# Designing an antibody against a single-stranded DNA-binding protein

The target is the single-stranded DNA-binding protein from Thermoprotei: MGKEVKIKDLKPGMDNITVKVRVLEASKPKVIQTRKGSRVISEALVGDETGRTRMTLWGRKAGSIKAGEVIRLKKAFVTAFRGVAQLNIGKQGEIVRLDDSEVVASNKIPENSPKAETSRRPYKRMPFKKFGGKGGRRE

The starting antibody, numbered sequentially along VH and along VL: VH: QVQLQQSGAELARPGASVKLSCKATGYTFTNYAMQWVKQRPGQGMEWIGAIDTYDGIIRYTQKFKGKATLTADKSSSTAFMQLRSLASEDSAVYYCARGGSFPFPTTIYYWGQGTTLTVSS VL: QAVVTQESALTTSPGETVTLTCRSSTGAVTTLNYANWVQEKPDHLFTGLIGGTSNRMPGVPARFSGSLIGDKAALTITGAQTEDEAIYFCALNYDKIWVFGGGTKLTVL

All structures and outcomes here come from comparing computer predictions, not from measurements.

## Around VH CDR1 and CDR2

What happens when VH has serine in place of Asn31, arginine in place of Tyr32 and tryptophan in place of Phe104? Asn31 and Tyr32 hydrogen-bond to target Ser113 and Glu111, respectively, while Phe104 rests against target Glu25, Ala26, Ser27, Glu43 and Ala44.

Predicted affinity is far lower, and the starting antibody remains the working design. The mutant has no reliable placement on the target, so the loss cannot be traced to any one replacement.

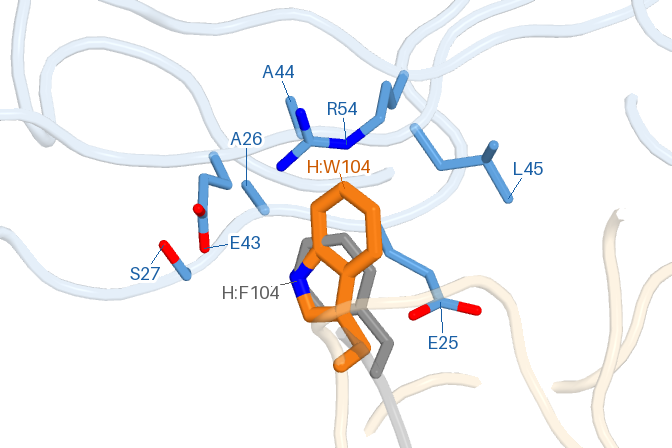
Tryptophan (orange) in place of VH Phe104 (gray), with target residues in blue, including Glu25, Ser27, Glu43 and Arg54. Only one of the repeated predictions is pictured each time, with dashes for its possible hydrogen bonds; the text follows the consensus of the predictions, so the two can differ.

How does VH fare with arginine in place of Gly26, methionine in place of Tyr27 and proline in place of Asp52? Gly26 grazes target Glu111 and Asn112, Tyr27 lies against that glutamate, and Asp52 forms a salt bridge with target Arg82.

This mutant has much lower predicted affinity and no dependable binding arrangement. Losing a charge pair is a plausible cause, though the other replacements may contribute.

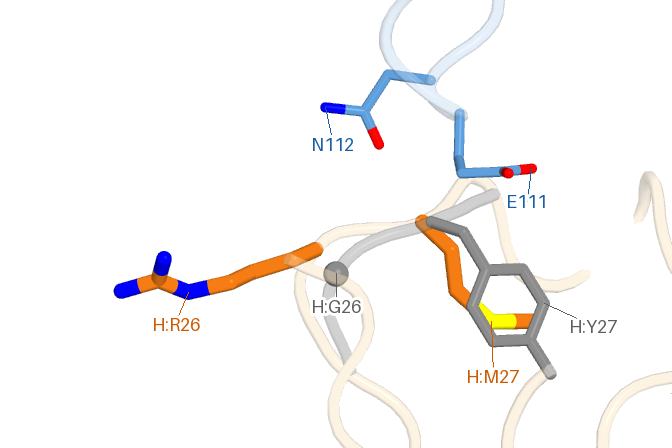
Methionine in place of VH Tyr27 and arginine in place of VH Gly26, near target Glu111 and Asn112.

VH Tyr54 leans on target Arg82. What follows from proline in place of Tyr54 alone?

Predicted affinity drops steeply, and the complex becomes uncertain. An aromatic ring suits arginine's flat, positively charged end, and proline offers no such surface. It may also distort the loop.

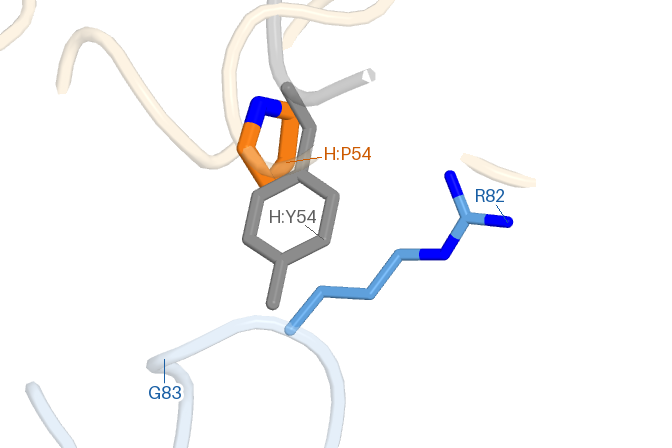
Proline in place of VH Tyr54, beside target Arg82 and Gly83.

What about histidine in place of VH Gly26, which only brushes target Glu111 and Asn112?

Predicted affinity is about the same, and the working design keeps its glycine. Histidine makes equally faint contacts, suggesting a peripheral position with room to spare. Elsewhere, the backbone of VH Phe102 loses a hydrogen bond to target Arg54 at no evident cost.

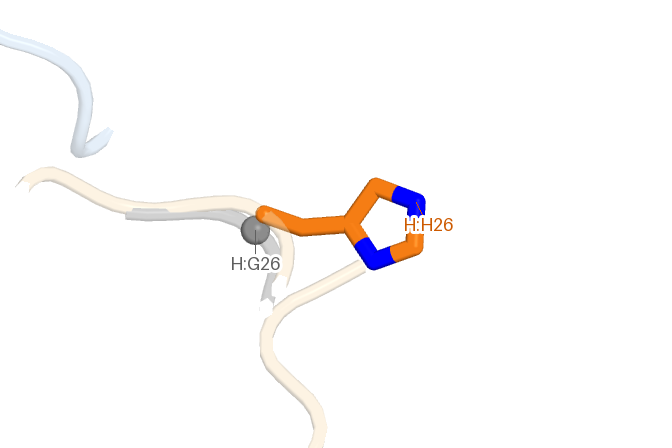
Histidine in place of VH Gly26, with no target residue near enough to draw.

What comes of tryptophan in place of VH Tyr27, threonine in place of VH Tyr54 and phenylalanine in place of VL Met57? The tyrosines touch target Glu111 and Arg82, respectively, and the methionine has no consistent contact.

The result is far lower predicted affinity, with no trustworthy picture of the contacts. Given the earlier proline result, removal of the VH Tyr54 ring is the leading suspect, although this mutant does not isolate it.

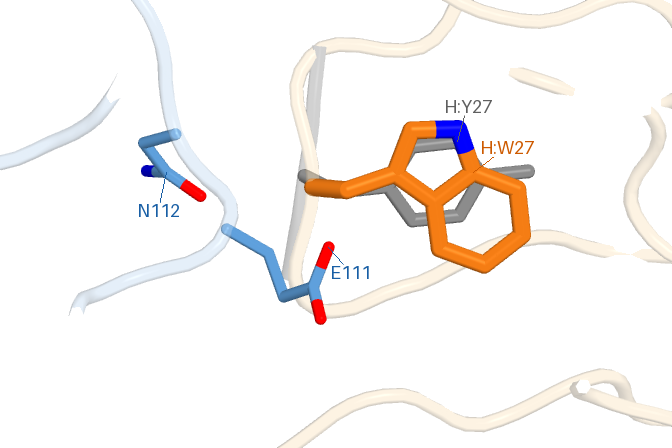
Tryptophan in place of VH Tyr27, near target Glu111 and Asn112.

## The VL loops and the VH contacts with charged residues

VL Leu32 makes no lasting contact with the target. What does phenylalanine in place of Leu32 do?

Predicted affinity is higher, and this mutant becomes the working design. The ring settles against target Ser27 and Lys28, probably supplying a broad surface where leucine falls short.

The antibody also shifts. VL Asn55 now touches target Leu24 and hydrogen-bonds to its backbone, and VH Tyr32 bonds to the backbone of target Glu111. Meanwhile, VH Val2 leaves that glutamate, and VH Thr28 and Asn31 lose their bonds to target Ser113. The gain may reflect this whole rearrangement.

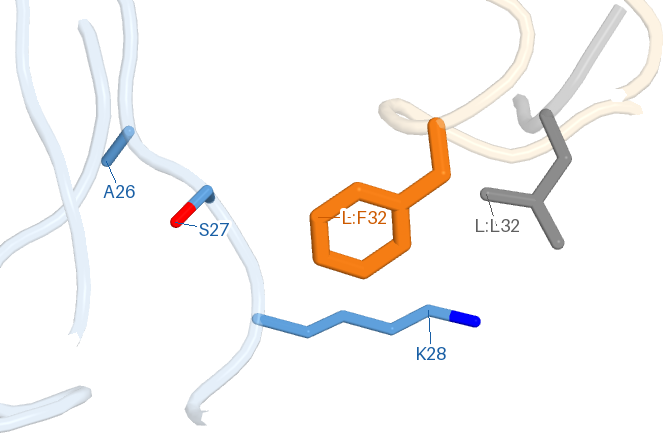
Phenylalanine in place of VL Leu32, beside target Ala26, Ser27 and Lys28.

What if a mutant combines asparagine in place of VH Thr28, isoleucine in place of VL Phe32 and tryptophan in place of VL Arg56? Thr28 now has no regular partner, and Phe32 touches target Ser27 and Lys28. Arg56 lies against target Asn107 and hydrogen-bonds through its backbone to target Ser106.

Predicted affinity is lower. Tryptophan preserves both of arginine's contacts and asparagine adds none, but isoleucine only skims target Lys28. Packing also disappears between VH Pro103 and target Arg54, and between VL Asn55 and target Leu24. The missing ring is the likeliest cause, since leucine also does less well at VL position 32.

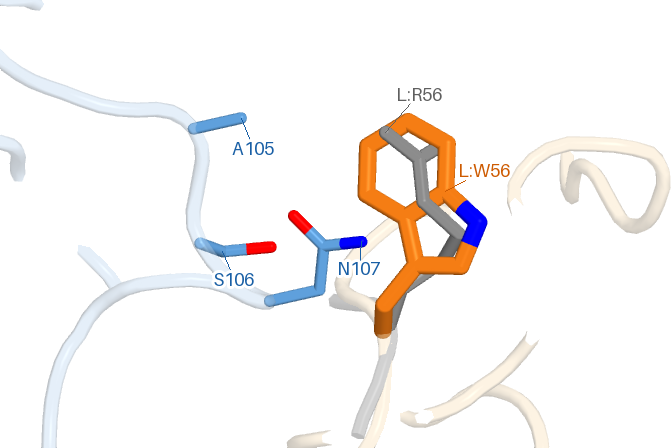
Tryptophan in place of VL Arg56, beside target Ala105, Ser106 and Asn107.

In VH, Arg98 forms a salt bridge with target Glu111, Tyr110 touches and hydrogen-bonds to the same glutamate, and Pro103 meets target Glu43 and Arg54. What is the effect of tyrosine in place of Arg98, glutamine in place of Pro103 and phenylalanine in place of Tyr110?

Predicted affinity falls sharply, and no convincing complex emerges. Taking both a positive charge and a hydroxyl away from target Glu111 probably hurts, but the glutamine's share is unknown.

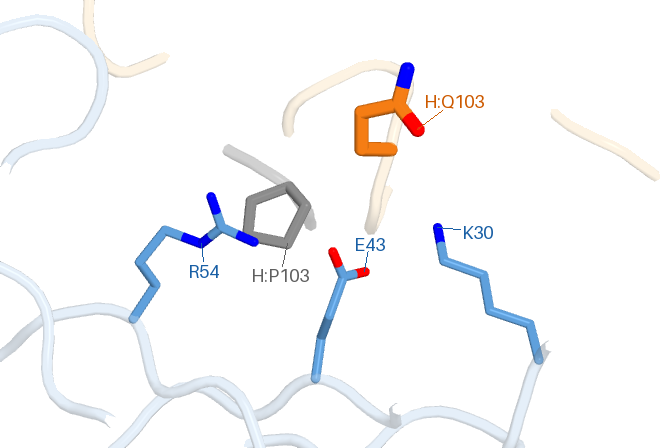
Glutamine in place of VH Pro103, overlaid on the earlier design's pose near target Lys30, Glu43 and Arg54.

How does asparagine in place of VL Pro58 compare? The proline lightly touches target Asn107, Ile109 and Glu111.

The mutant's predicted affinity is lower. Asparagine sits more firmly against target Asn107, but VH Pro103 loses its packing with target Arg54. The contacts do not clearly explain the decline; perhaps proline's rigidity helps shape the VL loop.

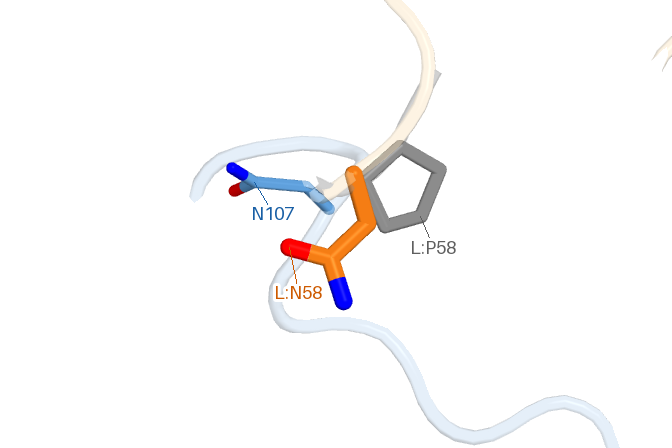
Asparagine in place of VL Pro58 near target Asn107, with the old binder overlaid on the new pose.

What happens with serine in place of VH Tyr54, the residue resting on target Arg82?

Predicted affinity is far lower, and the antibody's position is unresolved. Serine retains a hydroxyl and lacks proline's backbone constraint, which points to the large ring as the feature that matters.

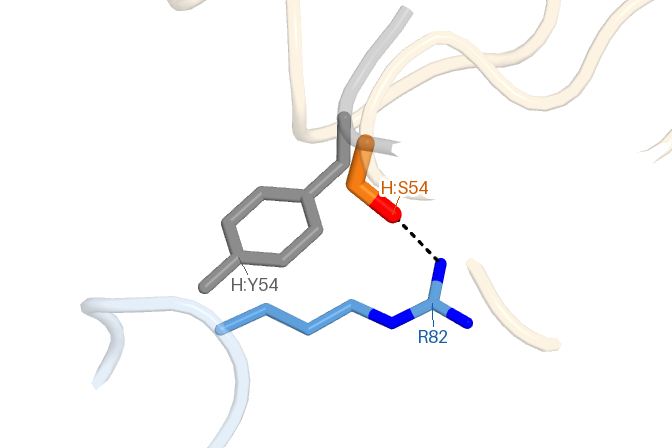
Serine in place of VH Tyr54, beside target Arg82.

And what of aspartate in place of VH Tyr54, exchanging the ring against target Arg82 for a negative charge?

Much lower predicted affinity follows, again without a reliable complex. VH Asp52 and Asp55 are already there to pair with this arginine, so a third carboxylate may crowd like charges together while sacrificing aromatic packing.

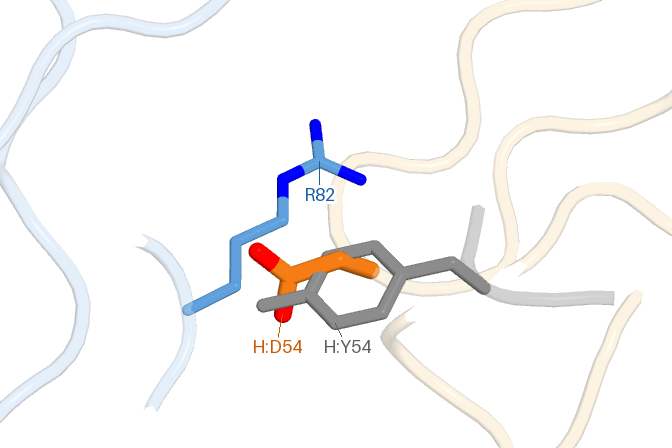
Aspartate in place of VH Tyr54, beside target Arg82.

## Around VH CDR3 and VL CDR2

VH Thr106 hydrogen-bonds to target Glu25. What does glycine in place of Thr106 bring?

Predicted affinity rises, and glycine joins the working design. It only grazes target Glu25, while VH Pro103 and Tyr110 stop packing against target Arg54 and Glu111, respectively. These losses do not explain the gain. Glycine may let the loop adopt a less strained shape.

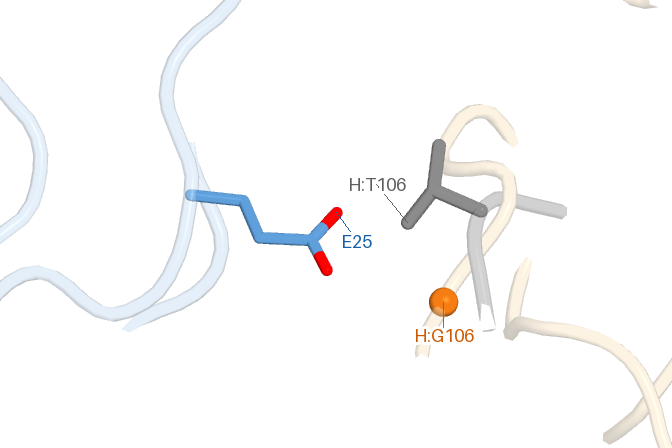
Glycine in place of VH Thr106, near target Glu25.

Does anything change with arginine in place of VL Met57, which now just reaches target Asn107?

Predicted affinity holds about level, so the working design stays as it is. Arginine has the same marginal contact and apparently finds no partner for its charge.

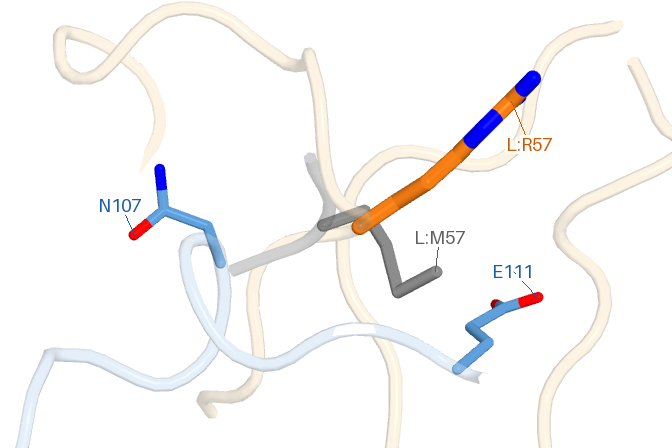
Arginine in place of VL Met57, near target Asn107 and Glu111.

VH Phe102 nestles against target Phe81 and Arg82. How does tyrosine in place of Phe102 perform?

Predicted affinity is essentially unchanged, and the replacement is not kept. Both contacts persist, suggesting that the ring does the work and the hydroxyl adds little.

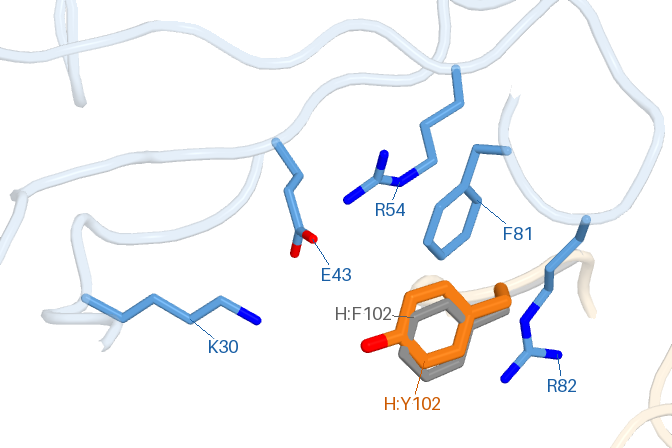
Tyrosine in place of VH Phe102, among target residues including Arg54, Phe81 and Arg82.

What results from phenylalanine in place of VH Ser101, histidine in place of VH Phe102 and arginine in place of VL Met57? Ser101 skims target Leu45, Phe102 lies against target Phe81 and Arg82, and Met57 brushes target Asn107.

Together they give higher predicted affinity, and all three enter the working design. VH Phe101 presses against target Leu45, Arg54 and Ser113. VH His102 keeps the old ring's contacts and hydrogen-bonds to target Arg82 and, through its own backbone, to target Arg54. VL Arg57 stays marginal. Elsewhere, VL Pro58 gains packing with target Asn107, VH Phe104 leaves target Ser27, and VL Tyr34 loses its bond to the backbone of target Ala26.

Because the arginine alone changes little, the VH pair probably supplies the gain, through added nonpolar contact and hydrogen bonding. Their separate contributions are unknown.

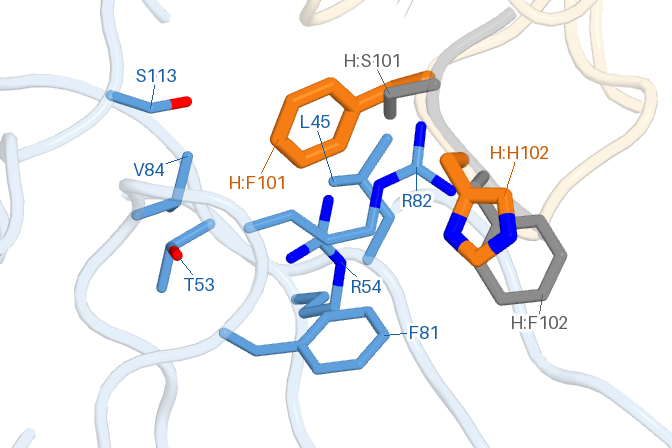
Histidine in place of VH Phe102 and phenylalanine in place of VH Ser101, among target residues including Leu45, Arg54, Phe81 and Arg82.

How does VH respond to threonine in place of Ile58, threonine in place of Pro103 and serine in place of Thr107? Ile58 has no stable contact, Pro103 rests on target Glu43, and Thr107 scarcely reaches target Glu25.

Predicted affinity is higher, and the working design takes all three. None of the new residues makes a firm contact. However, VH His102 gains a hydrogen bond to target Arg54 and packing with target Val84, while losing its bond to target Arg82. VH Phe104 now meets target Arg54, and VL Pro58 loosens from target Asn107. The benefit may be indirect, through a resettled CDR3, and cannot be assigned to one replacement.

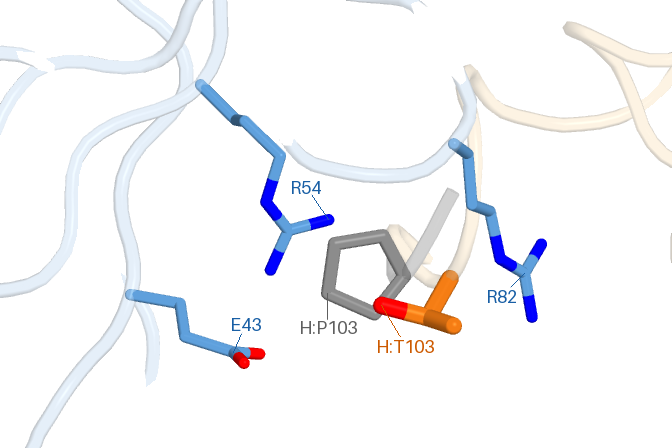
Threonine in place of VH Pro103, near target Glu43, Arg54 and Arg82.

What about proline in place of VL Ser54, which has a glancing contact with target Ser106?

There is little change in predicted affinity, and serine stays. Proline rests against target Ala67, a contact perhaps too small to matter.

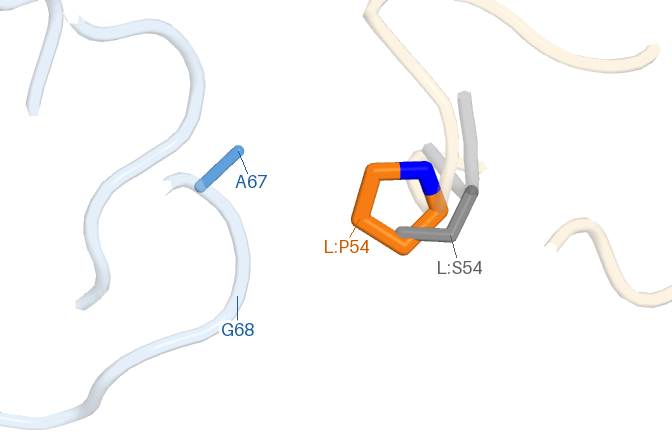
Proline in place of VL Ser54, beside target Ala67 and Gly68.

## The whole interface

The best design overall is the last working design: VH: QVQLQQSGAELARPGASVKLSCKATGYTFTNYAMQWVKQRPGQGMEWIGAIDTYDGITRYTQKFKGKATLTADKSSSTAFMQLRSLASEDSAVYYCARGGFHTFPGSIYYWGQGTTLTVSS VL: QAVVTQESALTTSPGETVTLTCRSSTGAVTTFNYANWVQEKPDHLFTGLIGGTSNRRPGVPARFSGSLIGDKAALTITGAQTEDEAIYFCALNYDKIWVFGGGTKLTVL

It carries VH Thr58, Phe101, His102, Thr103, Gly106 and Ser107, with VL Phe32 and Arg57. Its predicted affinity is far higher than the starting antibody's, and its interface is modelled with confidence.

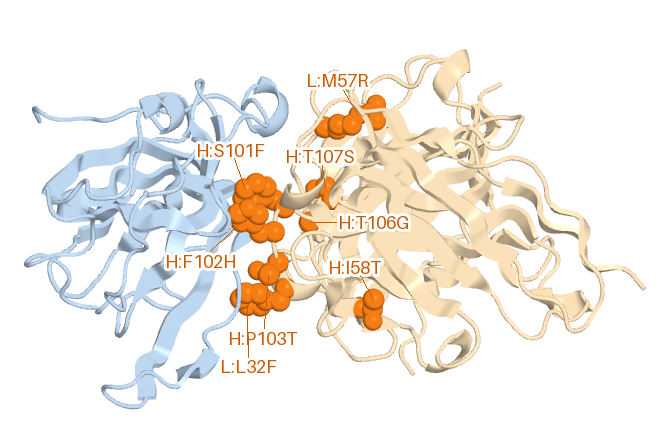
The final complex, with the target pale blue, the binder pale orange and side chains that differ from the start as orange spheres.

The predictions favor a binder that meets target Arg82 with both charge and a ring: aspartates at VH 52 and 55, and tyrosine at VH 54. Target Glu111 pairs with a positive side chain, VH Arg98. Rings at VH 101, 102 and 104 cover the target strands around Leu45, Arg54, Phe81 and Val84, with glycine preferred to threonine at VH 106, whose backbone bonds to target Glu25 in the final model. In VL, the favored arrangement puts an aromatic residue at position 32 against target Ser27 and Lys28, supported by hydrogen bonds from VL Tyr34, Asn55 and the Arg56 backbone.

The predictions argue most clearly against trading VH Tyr54 for a small or acidic residue. They also disfavor asparagine at VL 58 and, on the weaker evidence of combined replacements, removing the salt bridges at VH 52 and 98.